# Side-chain replacements in a nanobody against a DUF2087 protein

The target was a DUF2087 domain-containing protein from Alphaproteobacteria.

Target sequence: MREKLKQWVLQAVDHRGGKASIVDVARHIWAEHEAELKSAGDLFYTWQYDMRWAAQKLRDDGILAIDRNRHWVRAR

Starting nanobody, numbered sequentially rather than by an antibody scheme: QVQLVESGGGLVQPGGRLRLSCAASGFTSPILEMQWYRQSPGTERELVAAIDIGGGTTDYGDSVKGRFTISRDNAKTTVYLEMNSLKPEDTATYYCSAIERFTEYWGRGTQVTVSS

Predicted structure:
């Protein structure tokens, strides 16, 4: 499930032209995956924490970066 | 009603220390993240520090790394910014913000002035 969140974060950032605020990413993931999140048991309650964890892993791998206003930005 | 109240600002000499506090109230869902930003007149605001409420991940602006520390209380309703080795360029209005689900909230700010 955490691997799906990495992909969903990247999709959300890409949908917004390669740069998005954390709130905008969360809104995009909810808009696109609400039914799956509602049916996912514990993930329904934790997914925004898990989203942030996924984004940190993407940053560690050099796929995302963060700017001065704390927007997630495609690094590659 | 959601409210973020900053406190702890003031006038301090270069090399000094301050501790800012931000008390959150009125939230009906768990706060996911709390942050400190700062802004000087004529500049864009910039990230100072952020903490995910799960307690795992912190972020710092490049100009404050090693000097500032963000933390939170056990009740998860107050965050702190410990500011050490203060410099004149740290002079700014410091704003607390909190993210609840899909909304970002902002406090009114507290002034920090670093001057001899």
């Amino acid at each position: 499930m955490r691997e799906k969140l990495k992909q969903w974060v990247l999709q959300a950032v890409d949908h917004r032209g390669g740069k998005a605020s954390i709130v905008d990413v969360a809104r995009h993931i909810w808009a696109e995956h609400e039914a799956e999140l509602k049916s996912a048991g514990d993930l329904f309650y934790t997914w925004q924490y898990d989203m942030r964890w996924a984004a940190q892993k993407l940053r560690d791998d050099g796929i995302l970066a963060i700017d001065r206003n704390r927007h997630w930005v495609r690094a590659r | 009603q959601v409210q973020l109240v900053e406190s702890g600002g003031g006038l301090v000499q270069p090399g000094g220390r301050l501790r800012l506090s931000c008390a959150a109230s009125g939230f009906t869902s768990p706060i996911l993240e709390m942050q400190w930003y700062r802004q000087s007149p004529g500049t864009e605001r910039e990230l100072v520090a952020a903490i995910d409420i799960g307690g795992g991940t912190t972020d710092y602006g490049d100009s404050v790394k090693g000097r500032f520390t963000i933390s939170r209380d056990n009740a998860k309703t107050t965050v702190y910014l410990e500011m050490n080795s203060l410099k004149p360029e740290d002079t700014a209005t410091y704003y607390c913000s909190a993210i609840e689900r899909f909304t970002e909230y902002w406090g009114r700010g507290t002034q920090v002035t670093v001057s001899s």

All structures and binding effects described here were predicted by a model rather than measured, and experiments might show something different.

## G54M+F102L

The first candidate, G54M+F102L, left predicted affinity essentially unchanged. In the binder's CDR2, Met54 rested against target Tyr49, which glycine had only grazed. In CDR3, Leu102 kept phenylalanine's contacts with target Ala26, Arg27, Trp30 and Trp47, suggesting that an aromatic ring was dispensable. Elsewhere, a hydrogen bond to target Asn69 and a salt bridge to target Arg59 disappeared. The starting design remained the parent sequence.

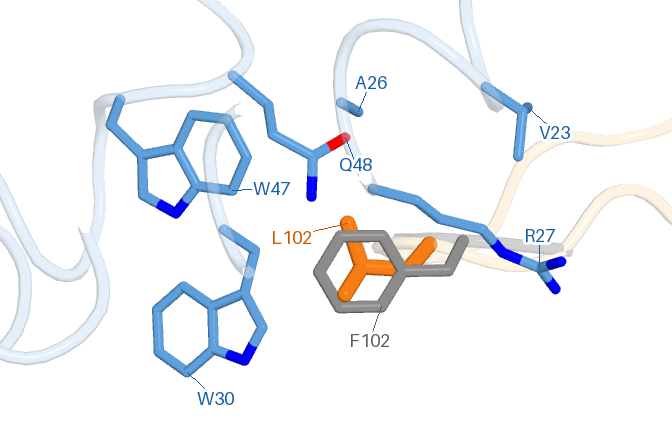
F102L, with the old side chain gray, the new one orange, and target residues including Trp30 and Trp47 blue. Here and below, any dashes link polar atoms that lie close in one sampled model; the text goes by what most predictions agree on, which may be fewer bonds.

## G54L+T103Y

Predicted affinity held steady with G54L+T103Y, which was not retained. Leu54 and the binder's unchanged Asp52 both settled against target Tyr49. In CDR3, Tyr103 only brushed target Val23 and Arg27, much as threonine had brushed Val23. Extra contact with Tyr49 again brought no evident benefit.

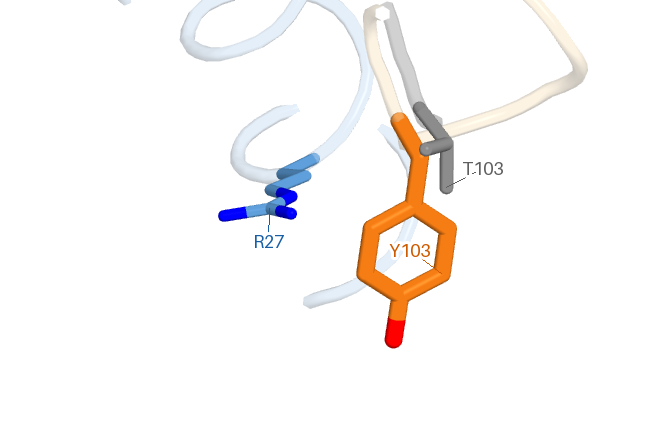
T103Y beside target Arg27.

## T103N

T103N alone also made no appreciable difference to predicted affinity and was set aside. The replacement traded a faint contact with target Val23 for one with Arg27, suggesting that position 103 lay at the margin of the interface.

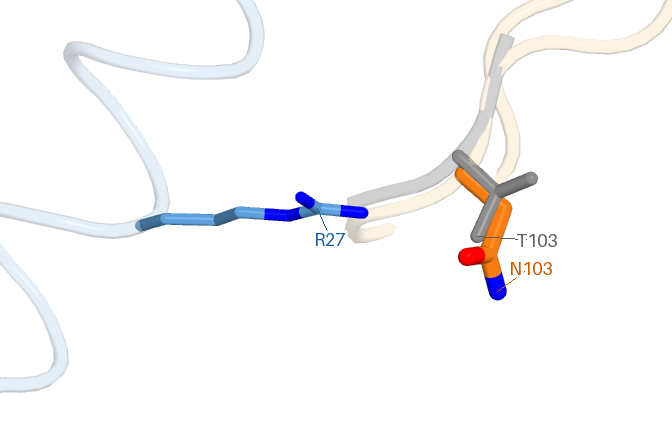
T103N near target Arg27.

## D59N

Predicted affinity decreased with D59N, so the parent sequence stood. Asp59 in CDR2 had formed salt bridges with target Arg59 and Arg70, whereas the candidate could not be placed reliably on the target. Asparagine is similar in size but neutral, which pointed to the negative charge as the useful feature.

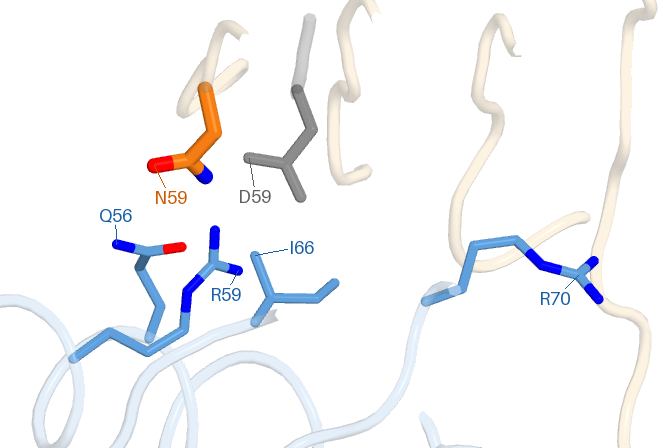
D59N with target Gln56, Arg59, Ile66 and Arg70.

## L32I+R101G

L32I+R101G produced a predicted gain and became the parent sequence. In CDR1, Ile32 kept leucine's contacts with target Gln48 and Tyr49 but not Arg52, against which binder Glu33 now lay. Binder Asp52 gained contact with target Tyr49, while binder Glu46 fitted less closely against target Arg68.

Gly101 preserved the backbone hydrogen bond to target Gln48, which needed no side chain. Removing a positive charge may have suited this arginine-rich target surface, although neither replacement was tested alone.

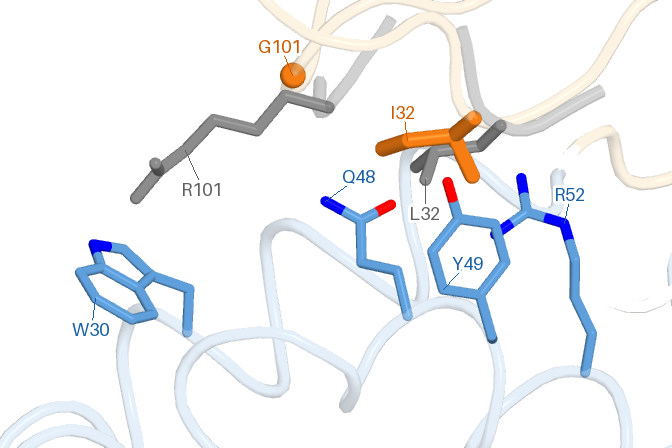
L32I+R101G with target Trp30, Gln48, Tyr49 and Arg52.

## I99P

A large predicted loss followed I99P, and it was discarded. Ile99 in CDR3 had rested on target Val23, but no dependable binding arrangement emerged with proline. Proline restricts the backbone and lacks an amide hydrogen, so it may have distorted the loop as well as disturbing a hydrophobic contact.

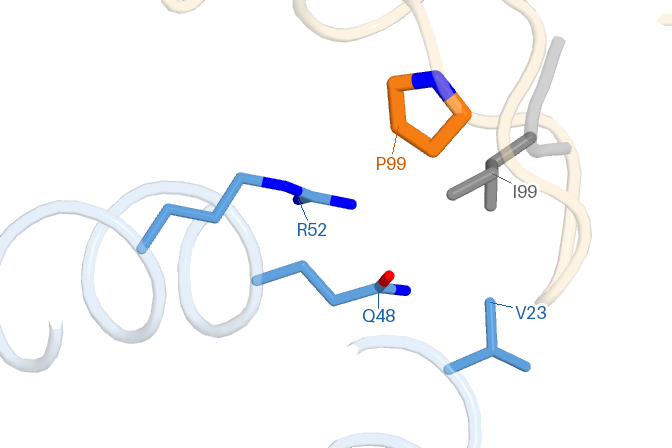
I99P with target Val23, Gln48 and Arg52.

## E33D

E33D increased predicted affinity and was carried forward. The shorter CDR1 acid kept both salt bridges to target Arg52 and Arg70, and now lay closely against both residues instead of Arg52 alone. Binder Ile32 regained contact with target Arg52, and binder Gln35 met target Arg70. Shortening the side chain may have allowed a snugger fit without sacrificing charge.

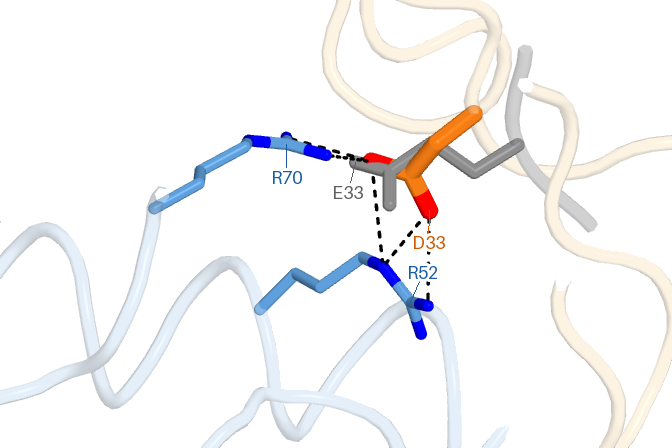
E33D beside target Arg52 and Arg70.

## P30M+G54M+F102D+T103V

Predicted affinity decreased sharply with P30M+G54M+F102D+T103V, and none was kept. The candidate yielded no trustworthy complex. Binder Pro30, Gly54 and Thr103 had made only glancing contacts, whereas Phe102 had occupied the largely hydrophobic patch around target Trp30 and Trp47. Placing a carboxylate there was the likeliest cause, although the combination prevented firm attribution.

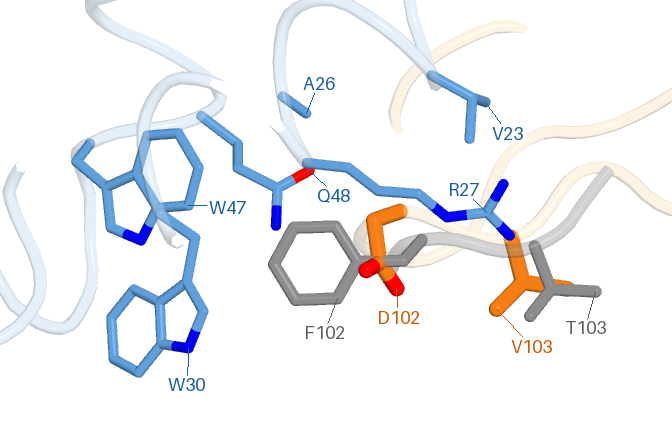
F102D+T103V with target residues including Val23, Arg27, Trp30 and Trp47.

## P30T+D33E+D52E+G54H

The candidate P30T+D33E+D52E+G54H gave a predicted gain and became the parent sequence. In CDR2, Glu52 reached target Tyr49 and Arg52, where aspartate had only skimmed Arg52, and His54 leaned on Tyr49. Thr30, like proline, scarcely met that tyrosine.

Restoring Glu33 preserved both salt bridges, but the close contacts gained with Asp33 vanished, as did the hydrogen bond from binder Tyr37 to the target Asn69 backbone. The larger CDR2 side chains may have outweighed these losses, though no single replacement could be credited.

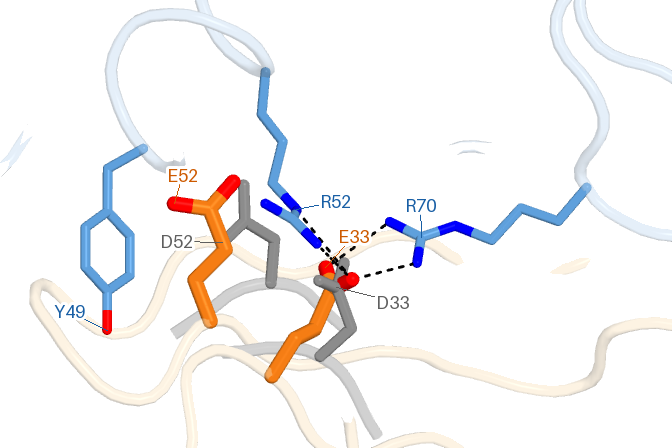
D33E+D52E with target Tyr49, Arg52 and Arg70.

## I99F+F102L

I99F+F102L caused a large predicted loss and was dropped. Phe99 touched target Ile22 as well as Val23, while Leu102 lost close contact with target Arg27 but kept the backbone hydrogen bond. Binder Ala50 and Asp59 gained interactions with target Arg70, yet framework Tyr37 lost contact with target Asn69, and framework Glu46 lost its salt bridge to target Arg68. Since Leu102 had been tolerated earlier, the bulky ring at 99 may have shifted the binder.

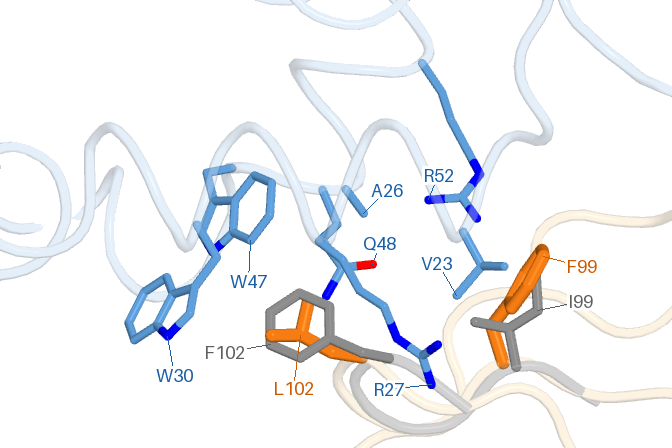
I99F+F102L with target residues including Val23, Arg27, Trp30 and Trp47.

## F102Y

With F102Y alone, predicted affinity decreased greatly, and the parent sequence kept Phe102. Tyrosine met the same target residues and retained the backbone hydrogen bond to Arg27, so the contacts did not explain the loss. Possibly the added hydroxyl was costly to bury near the target's tryptophans.

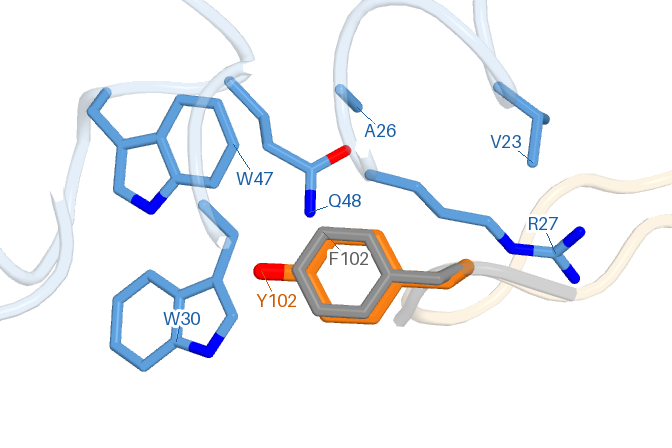
F102Y with target residues including Ala26, Arg27, Trp30 and Trp47.

## E33W+A50S+H54L+E104V

A large predicted loss also ruled out E33W+A50S+H54L+E104V, whose position on the target was left uncertain. Previously, binder Ala50 had grazed target Arg70, His54 had rested on target Tyr49, and Glu104 had lacked a steady partner. Tryptophan could not reproduce Glu33's salt bridges to target Arg52 and Arg70, making E33W a plausible but unproven cause.

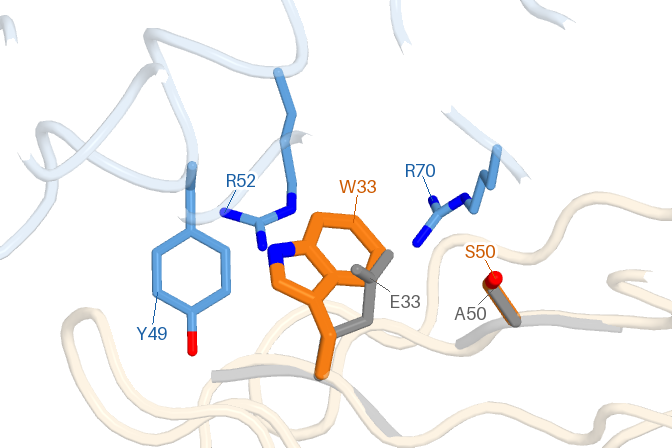
E33W+A50S superimposed on the parent's pose, with target Tyr49, Arg52 and Arg70.

## E52Q+F102L

Predicted affinity increased with E52Q+F102L, which became the parent sequence. Neutral Gln52 stayed against target Arg52 but gave up Tyr49, and binder Asp59 regained its salt bridge to target Arg70. Leu102 preserved phenylalanine's contacts and backbone hydrogen bond. The recovered bridge may have helped, but F102L had now accompanied no change, a loss and a gain, leaving its own contribution unresolved.

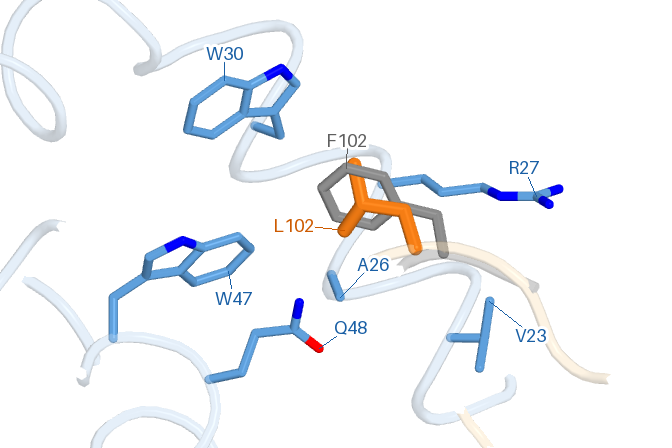
F102L with target residues including Ala26, Arg27, Trp30 and Trp47.

## H54I

H54I left predicted affinity about level and was not adopted. His54 only grazed target Tyr49 in this parent sequence, whereas isoleucine sat firmly against it. As with methionine and leucine earlier, hydrophobic contact from this position appeared to add little.

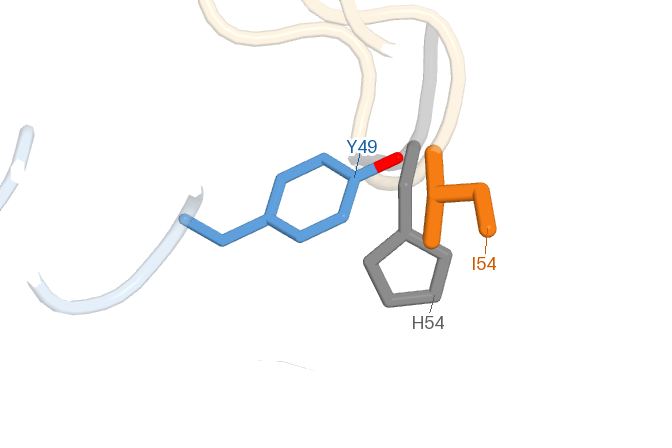
H54I beside target Tyr49.

## D59Y

D59Y brought a steep decrease in predicted affinity and was rejected. It removed the acid paired with target Arg70, and no reliable complex was obtained. Together with D59N, this suggested a need for negative charge here, with tyrosine's bulk perhaps adding a penalty.

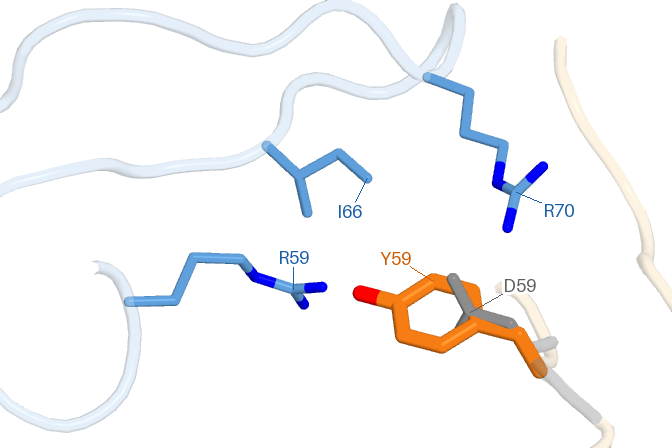
D59Y superimposed on the parent's pose, with target Arg59, Ile66 and Arg70.

## H54I+G55I

Neither a predicted gain nor a loss came from H54I+G55I, and the parent sequence stood. Ile55 lay against target Tyr49, where glycine had made no lasting contact, while Ile54 only brushed it. Reaching the tyrosine from the neighbouring CDR2 position seemed no more useful.

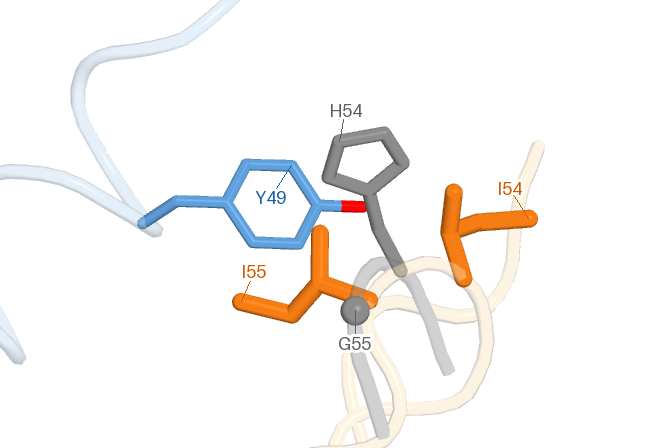
H54I+G55I near target Tyr49.

## A50F+E104M

A50F+E104M gave a large predicted loss and was discarded. Binder Ala50 and Glu104 had lightly touched target Arg70 and Val23, respectively, and the candidate had no well-defined placement. A phenyl ring at 50 may have crowded Arg70 and its salt bridges, but an effect of Met104 could not be excluded.

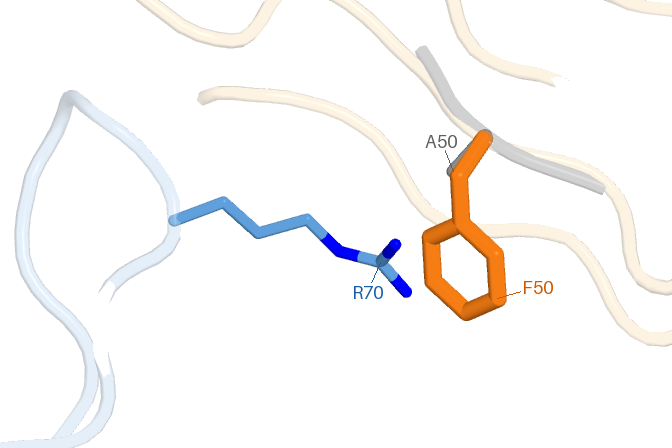
A50F superimposed on the parent's pose, with target Arg70.

## The final design and what the target favored

The best design was the one formed by adding E52Q+F102L: QVQLVESGGGLVQPGGRLRLSCAASGFTSTIIEMQWYRQSPGTERELVAAIQIHGGTTDYGDSVKGRFTISRDNAKTTVYLEMNSLKPEDTATYYCSAIEGLTEYWGRGTQVTVSS

It differed from the start by P30T+L32I+D52Q+G54H+R101G+F102L. Its predicted affinity was far higher, and its interface was modelled with moderate confidence.

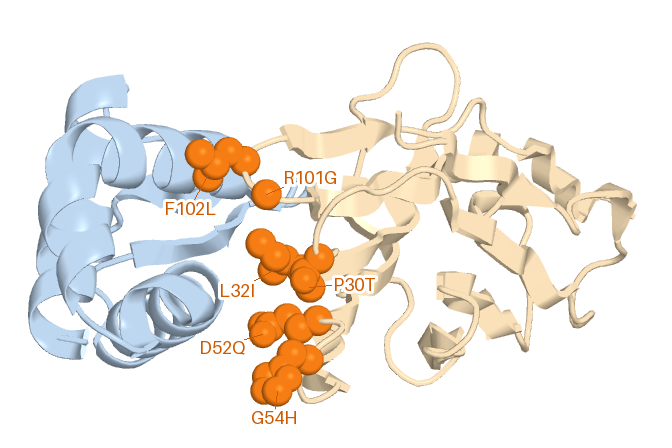
The final complex, with the target pale blue, the binder pale orange, and side chains differing from the start as orange spheres.

The predictions favored acids facing the target's arginines: glutamate or aspartate at binder position 33 for Arg52 and Arg70, and aspartate at 59 for Arg70. Binder Gln35, Tyr37, Arg45, Glu46 and Leu47 held the target's Arg68–Arg70 stretch, although they were never varied.

Against the target helices, the favored binder residues were Ile32, Ile99, Gly101 with its backbone hydrogen bond, and a nonpolar leucine or phenylalanine at 102. Positions 54, 55 and 103 tolerated larger hydrophobic side chains without evident benefit. The predictions argued against removing the charge at 59, proline at 99 and tyrosine at 102. Less certainly, because the evidence came from combinations, they also disfavored an acid at 102 and bulky aromatic rings at 33, 50 or 99.